# Fitting a minibinder to a polymer-forming cytoskeletal protein

How can one small protein cover greasy side chains on helices and strands while satisfying the acids and amides beside them? Burying hydrocarbon is favorable, but a polar group stripped of water needs a new partner. Our target, a polymer-forming cytoskeletal protein from Thermotogales, poses this problem to a helical binder of 90 residues.

Target sequence: MGELPNDLLAILQALARKEITVDEAEQLIEAIMDKRTEERRKGSKSYIGRDFIINPGEEYFGKVEVVNGKAIINGRLIGDLEVVFGELIFSGEVAGNVELVGTNIVWNGGHIAGNLEMVGCSYKGAKPIVDGKVNEVNNFFINGVLGIVRNLVVKHFLSGIKIEE

Starting binder: SPEEEFKAYLLQLGAASSKSYIQNGDKAGYLKFLELMIKILKQNGDEKNAIIFKAAYDIVKDSKDRGKEPSRASKYLVIEIFKHLASLLQ

Predicted starting complex, target first:
Amino acid sequence: MGELPNDLLAILQALARKEITVDEAEQLIEAIMDKRTEERRKGSKSYIGRDFIINPGEEYFGKVEVVNGKAIINGRLIGDLEVVFGELIFSGEVAGNVELVGTNIVWNGGHIAGNLEMVGCSYKGAKPIVDGKVNEVNNFFINGVLGIVRNLVVKHFLSGIKIEE
Amino acid sequence: SPEEEFKAYLLQLGAASSKSYIQNGDKAGYLKFLELMIKILKQNGDEKNAIIFKAAYDIVKDSKDRGKEPSRASKYLVIEIFKHLASLLQ
């Protein structure tokens, strides 16, 4: 069922079938979040609304998650990297897996020892060498053409649709 | 092709509205995007996903945000819905 986690999918389906209320759905989602936070404390750090930087010649050990921030990896990360709704500038090395979601990326070569997954990202530059698998889901190579096409396509699809404010 | 270009636009609009809600508290903008997706999914006969996006809409609409900061549940949901969207438009 796409990329939704099974527990989240179950909650959304239960709400849609009116088996639970919106308040109950929110509480269940909070419980999922609490469980994930507890698991993350076992060796990962989260940078929410904050930047994470590894300078050249530096090493960082552990799993790093950046949400709504900028990751600048010019050194070596001994662990996994996840960036969500952020920016990545990459020239160094990750000794683990890299997962990028809704992220604007500047590739400056480099090396990823594990897998690379990009979901809904835009990127430019010289991709790193990836020892593992590369999985790309609806990524964009950035250019200005999308702006022009967007205007034309939106007009054709939204004709007759009223947007209430 | 026009279809591929429209899918790319929807994904960019989804990313922009998601970021704007998470970063700036623009709940109304995100809800408008979800409304658009529900209409498109119904028009394409994808009632299963239309129901999922409607459930997400209902949760976000009633979320107890703190000023311009979305609730934890809404932040998580927004991220996972975007991942799902990217997969659907593949």

All structures and binding changes here are computed predictions, not experimental observations. Each candidate is compared with the parent sequence, the best design so far. Swapped residues belong to the binder, and the residues they touch belong to the target.

## Phe6Met and Gln23Trp

Phe6, in the binder's first helix, rests on Val153 and Phe157, while Gln23 hydrogen-bonds to Asn68. What happens if one position loses a ring and the other gains one?

Prediction: Predicted affinity falls sharply, and no reliable complex emerges. Tryptophan may be too bulky beside Asn68, though losing the phenyl ring could also matter.

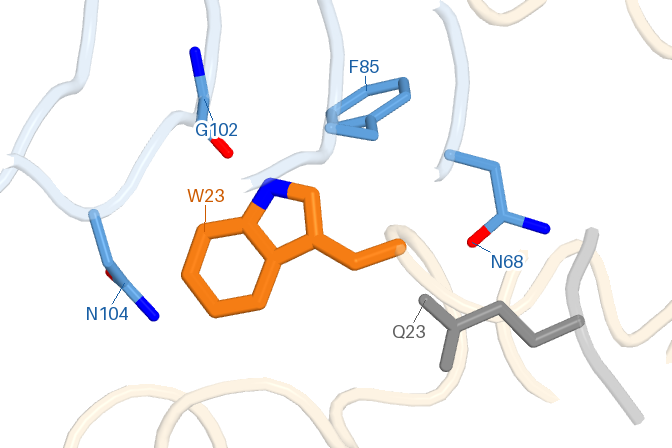
Gln23Trp overlaid on the parent's pose, with the old side chain gray, the new one orange, and target Asn68, Phe85 and Asn104 blue. The close-ups each come from a single predicted structure, whose polar contacts are dashed; the text goes by what most predictions agree on, which may be fewer bonds.

## Gln23Thr and Glu80Tyr

Gln23 again starts out bonded to Asn68, and Glu80, in the fourth helix, lies against Pro5 and Leu8. How do a shorter polar residue and an aromatic ring fare?

Prediction: This candidate is a better predicted binder and becomes the parent sequence. Thr23 keeps the hydrogen bond, while Tyr80 keeps both neighbors and adds Met33. A ring plausibly suits that nonpolar patch better than a carboxylate, but neither swap is tested alone.

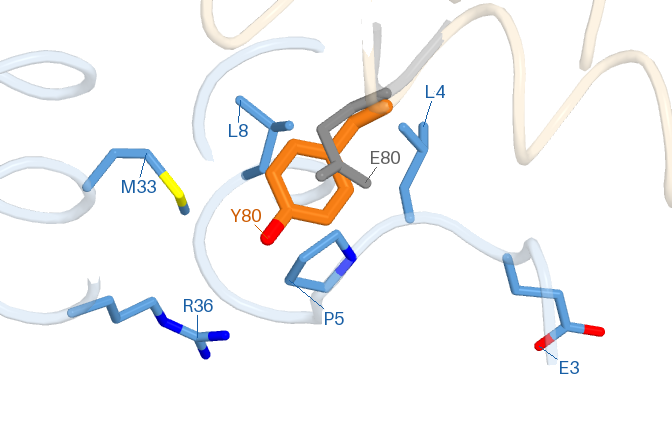
Glu80Tyr beside target Pro5, Leu8 and Met33.

## Leu36Phe and Asp58Ser

Leu36, in the second helix, grazes Leu158, and Asp58, in the third, brushes Leu15 and Val22. What comes of enlarging one and shrinking the other?

Prediction: The pair is predicted to be deleterious. Phe36 reaches Phe157, Leu158 and Ile161, and Ser58 stays marginal. Binder Arg72, however, loses its salt bridge to target Glu30, which may outweigh the added packing.

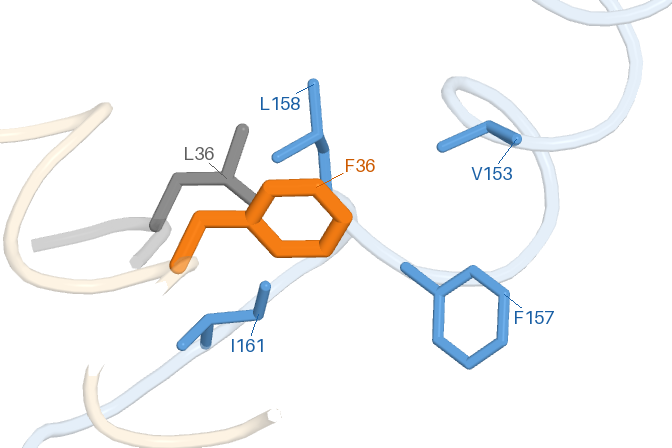
Leu36Phe near target Phe157, Leu158 and Ile161.

## Leu11Thr and Ser63Tyr

Leu11, in the first helix, leans on Asn138 and Phe140, and Ser63, in a loop, just reaches Glu26. How does the interface respond to threonine and tyrosine here?

Prediction: The result is a much poorer predicted binder, with no dependable placement. Threonine may cover Phe140 less well than leucine, or tyrosine may crowd the loop.

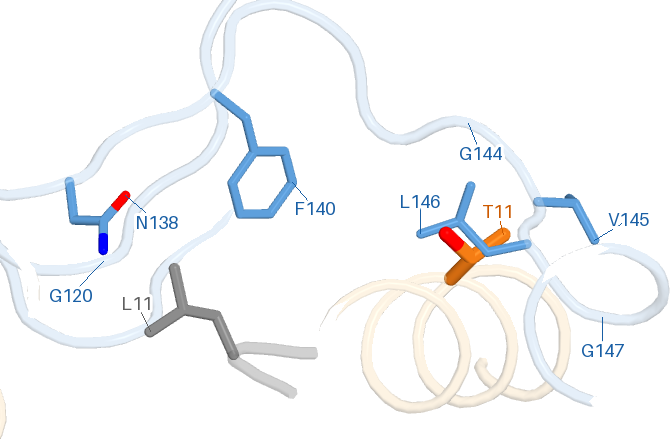
Leu11Thr overlaid on the parent's pose, near target Gly120, Asn138 and Phe140.

## Ala15Ile, Leu77Ile and Phe82Asn

Ala15 touches Phe85, and Leu77 sits among Leu8, Leu12 and Ile29. Phe82 covers Phe85, Val101, Gly102 and Gly120. What do two isoleucines and an amide do?

Prediction: Modelled affinity falls steeply, leaving the binding geometry uncertain. Glycines expose flat backbone that a ring can cover, so losing Phe82 is a likely cost, although either isoleucine could also fit badly.

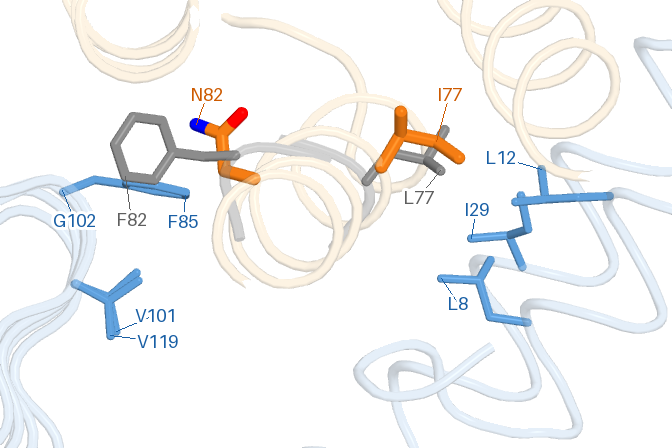
Phe82Asn and Leu77Ile with target Leu8, Leu12, Ile29, Phe85 and Val101.

## Ile51Leu and Leu89Ala

Ile51, in the third helix, meets Ala16. Near the binder's end, Leu89 hydrogen-bonds through its backbone to Asn138. Does it matter which nonpolar side chains sit here?

Prediction: Predicted affinity falls. Leu51 only skims Ala16, and Ala89 loses the bond to Asn138. Side-chain shape may help position the backbone as well as fill space.

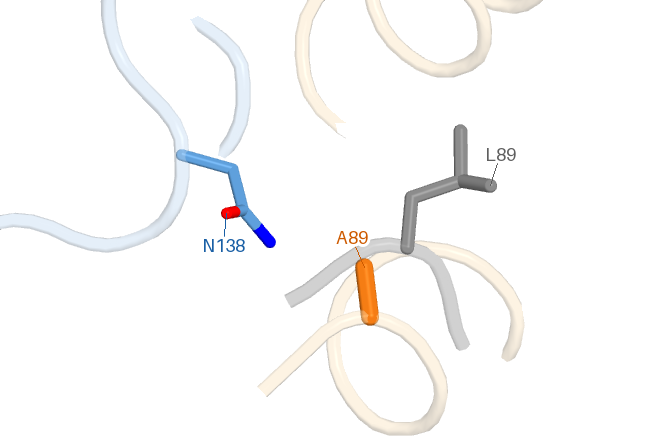
Leu89Ala next to target Asn138.

## Thr23Glu and Ala86Gly

Thr23 hydrogen-bonds to Asn68, and the backbone of Ala86 to Asn138. What follows from adding a charge at one and removing a methyl group at the other?

Prediction: These swaps are predicted to be strongly deleterious, and the complex cannot be placed with confidence. Glycine may loosen the fourth helix, while glutamate may be a poor partner beside Asn68.

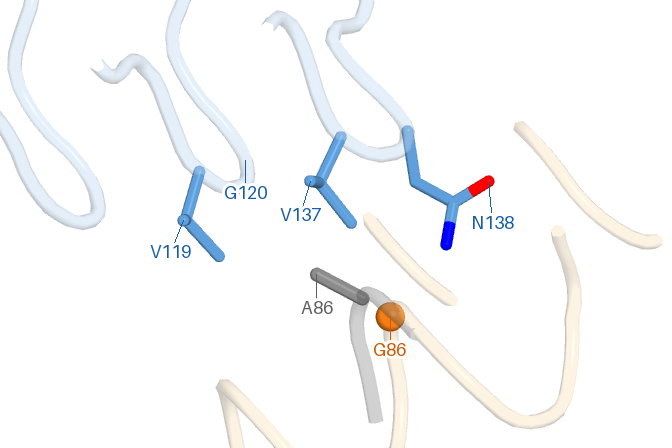
Ala86Gly near target Val119, Gly120 and Asn138.

## Ala56His, Phe82Thr and Leu89Asn

Ala56 lightly touches Leu12, Phe82 spans the patch around Phe85 and Val101, and Leu89 bonds to Asn138. What if all three become polar?

Prediction: This is a far poorer predicted binder, without a credible bound structure. Both candidates that remove the Phe82 ring fare badly, suggesting that it matters, though each carries other swaps.

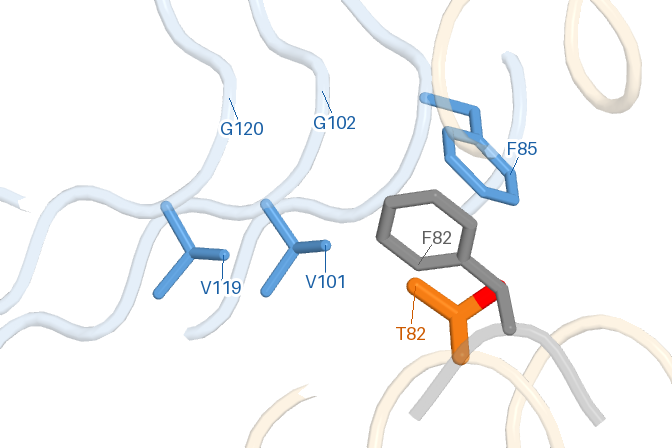
Phe82Thr against target Phe85, Val101, Gly102 and Gly120.

## Ile79Met and His84Trp

In the fourth helix, Ile79 contacts Val84, while His84 rests on Leu4 and shares a backbone hydrogen bond with Gly2. Where do a more flexible chain and a larger ring lead?

Prediction: Computed affinity falls. Trp84 keeps the same contacts, but Met79 only grazes Val84 and Phe85, and binder Lys19 slips off Asn68 and Phe85. Isoleucine's compact branch may fit this spot better.

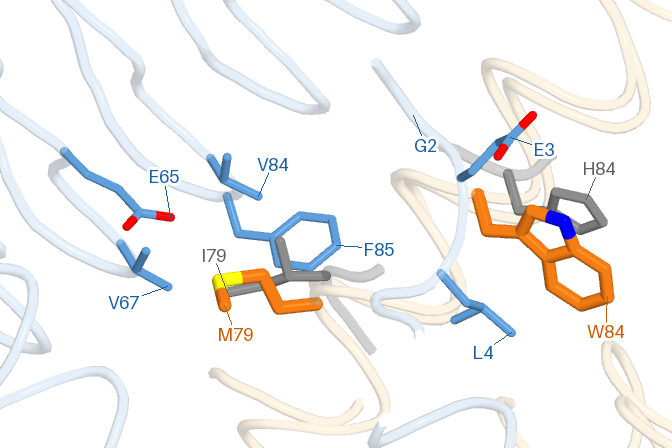
His84Trp and Ile79Met with target Gly2, Leu4, Val84 and Phe85.

## Ala55Trp, Leu77Met and Lys83His

Ala55 nestles against Leu12 and Leu15, and Leu77 against Leu8, Leu12 and Ile29. Lys83 lies along Gly2, Val101 and Val119 and forms a salt bridge with Glu99. How does reshaping all three play out?

Prediction: The combination is predicted to be highly deleterious, with no trustworthy pose. Tryptophan may not fit where alanine does, and the shorter, mostly neutral histidine probably cannot sustain the salt bridge.

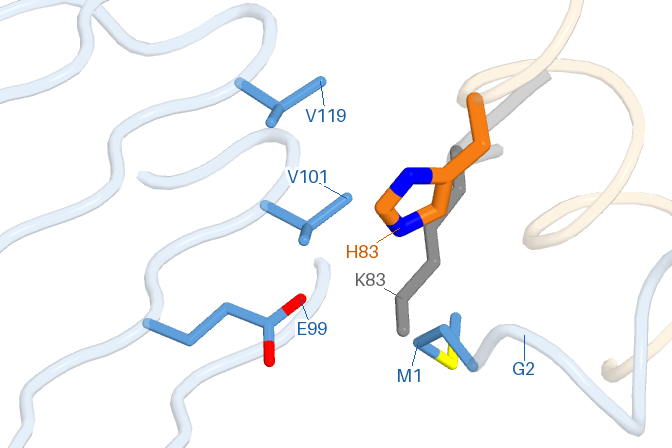
Lys83His near target Glu99, Val101 and Val119.

## Tyr9Lys and Ala56Val

Tyr9, in the first helix, lies against Arg150 and Val154, and Ala56 hardly reaches Leu12. What do we expect from lysine and valine?

Prediction: Predicted affinity rises, and both swaps enter the parent sequence. Lys9 contacts Val149, and Val56 now sits firmly against Leu12. Valine's extra methyl groups may fill a small gap, though their contribution cannot be separated from lysine's.

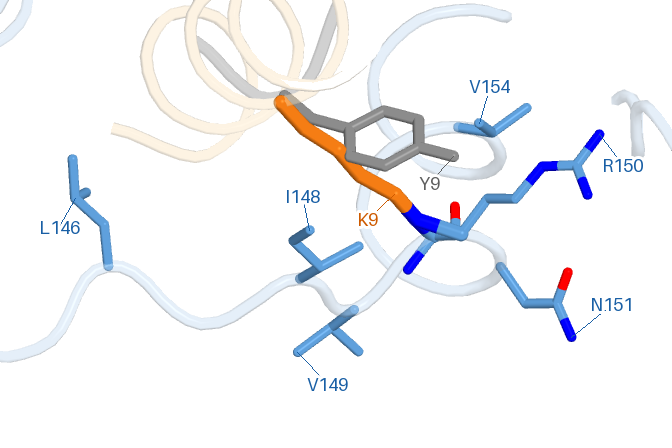
Tyr9Lys beside target Val149, Arg150 and Val154.

## Thr23Glu, Lys39Glu and Gln43Glu

Thr23 bonds to Asn68. In the second helix, Lys39 touches Ile163 and hydrogen-bonds to the backbone of Glu164, while Gln43 brushes Ile161, Lys162 and Ile163. What do three new carboxylates do?

Prediction: Expected affinity falls a long way, and the binder finds no convincing position. Added negative charge may repel the target's acids. Thr23Glu has now appeared in two large losses, although never alone.

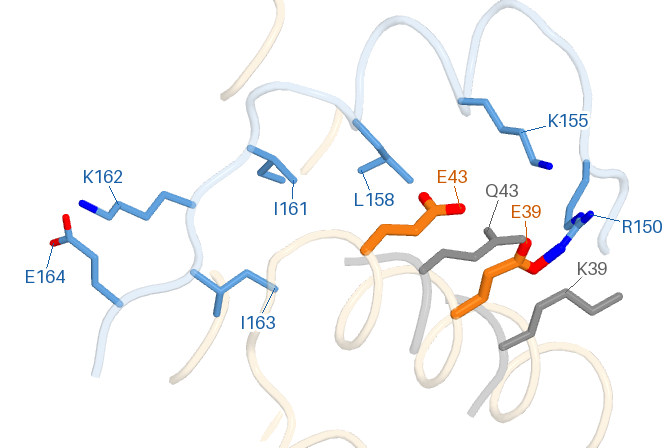
Lys39Glu and Gln43Glu near target Ile161, Lys162, Ile163 and Glu164.

## Arg72Lys and Ile79Trp

Arg72, in the fourth helix, forms salt bridges with Glu30 and Asp34, and Ile79 meets Val84. What if we keep the charge at one and add bulk at the other?

Prediction: We get a much poorer predicted binder whose placement is unreliable. Lysine may not span two acids as arginine's broad guanidinium group does, and tryptophan may crowd Val84.

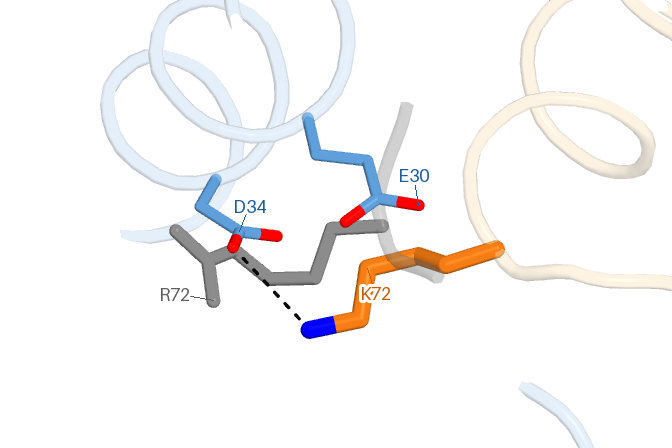
Arg72Lys with target Glu30 and Asp34.

## Pro2Ser, Ala15Lys and Lys39Glu

Pro2 skims Val153, Ala15 touches Phe85, and Lys39 holds Ile163 and the Glu164 backbone. How does the balance shift with a serine, a new lysine and a reversed charge?

Prediction: The trio is predicted to be beneficial and is carried forward. Lys15 lies against Gly102 and hydrogen-bonds to Asn104, while Ser2 and Glu39 make no lasting target contact. The new bond is a plausible source of the gain, and the hold on the target's tail appears dispensable.

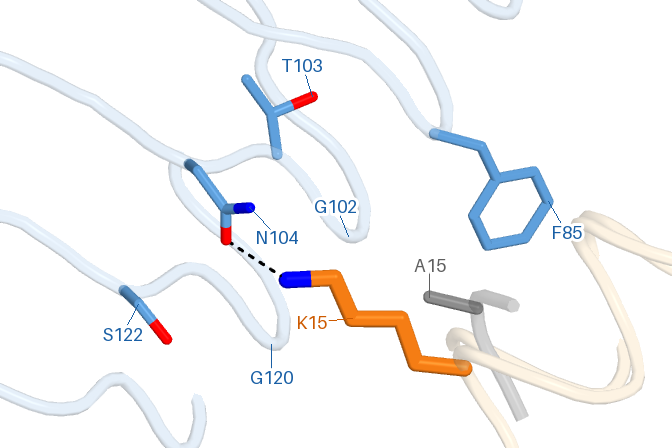
Ala15Lys near target Phe85, Gly102 and Asn104.

## Ala73Met and Leu89Tyr

Ala73 is tucked against Glu26, Ile29 and Glu30, with a backbone hydrogen bond to Glu30. Leu89 by now only brushes Asn138. What does enlarging both bring?

Prediction: Predicted affinity falls heavily, with no well-defined complex. Alanine probably allows the helices to approach more closely than methionine can, though tyrosine may share the blame.

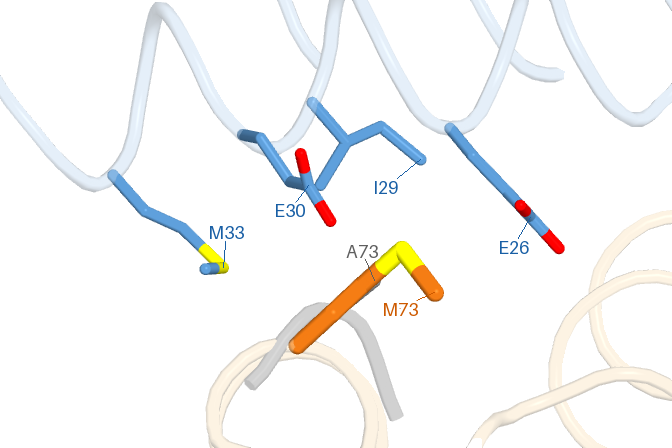
Ala73Met among target Glu26, Ile29, Glu30 and Met33.

## Lys9Tyr, Gln43Glu and Tyr80Glu

Lys9 now rests on Val153, Gln43 has no regular partner, and Tyr80 covers Pro5 and Leu8. What happens when two starting residues return alongside a new acid?

Prediction: This candidate is a poorer predicted binder. Tyr9 contacts Val149 and Val154, Glu43 stays free, and Glu80 retains Pro5 and Leu8. Binder Ala73 loses its hold on target Glu30. That loss, or a charge against a nonpolar patch, may explain the decline.

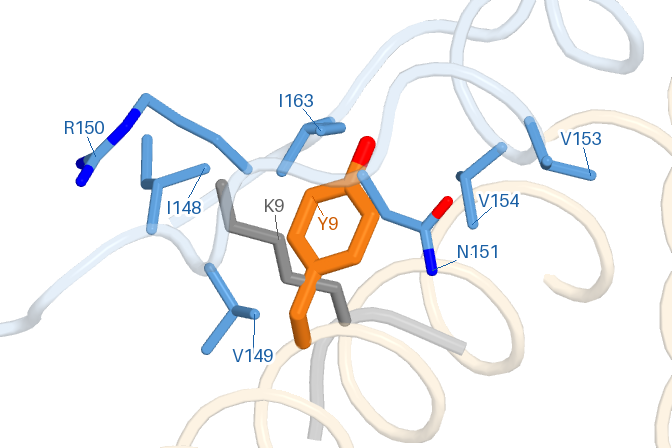
Lys9Tyr near target Val149, Val153 and Val154.

## Phe6Val and Lys15Asn

Phe6 no longer touches the target consistently, while Lys15 reaches Gly102 and Asn104. What is the effect of shortening both?

Prediction: The swaps are predicted to be severely deleterious, and the bound arrangement is unresolved. Asparagine may be too short to reach Asn104, or valine may destabilize the first helix.

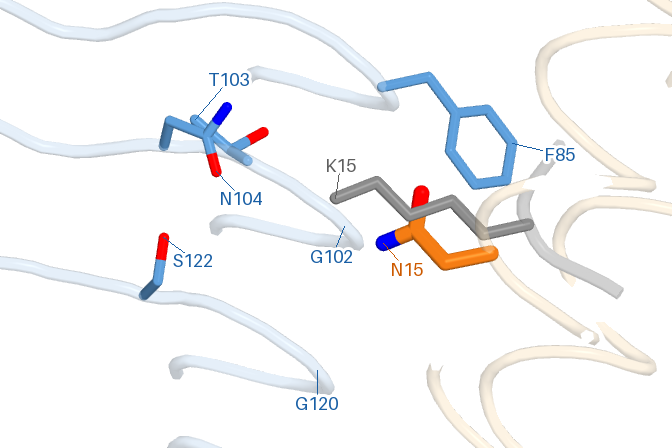
Lys15Asn beside target Gly102, Thr103 and Asn104.

## What this target wants

The best design carries Pro2Ser, Tyr9Lys, Ala15Lys, Gln23Thr, Lys39Glu, Ala56Val and Glu80Tyr. It is a far better predicted binder than the start, with a confidently modelled interface.

Final binder: SSEEEFKAKLLQLGKASSKSYITNGDKAGYLKFLELMIEILKQNGDEKNAIIFKAVYDIVKDSKDRGKEPSRASKYLVIYIFKHLASLLQ

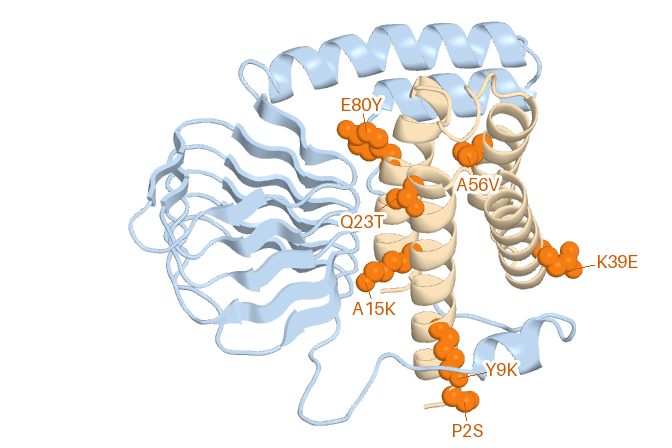
The final complex, with the target pale blue, the binder pale orange, and side chains that differ from the start as orange spheres.

The predictions favor an interface built around the binder's fourth helix, although swaps made in groups leave each position's role an inference. Leu77 and Tyr80 supply nonpolar surface around target Leu8, compact Ile79 meets Val84, and Phe82 lays a ring across Phe85, Val101 and nearby glycines. Long positive side chains answer the target's acids, with Arg72 at Glu30 and Asp34, and Lys83 at Glu99.

From the third helix, the predictions favor modest hydrophobic residues, Ala55 and Val56, against target Leu12. From the first, they favor a long hydrogen-bond donor at position 15 for target Asn104 and a small, neutral polar residue at 23 beside target Asn68.

They disfavor candidates with bulk at binder positions 55, 73 or 79, a small polar residue at 82, glutamate or tryptophan at 23, or glycine at 86. Extra packing at the edge is also a poor predicted trade when the salt bridge to target Glu30 is lost along with it.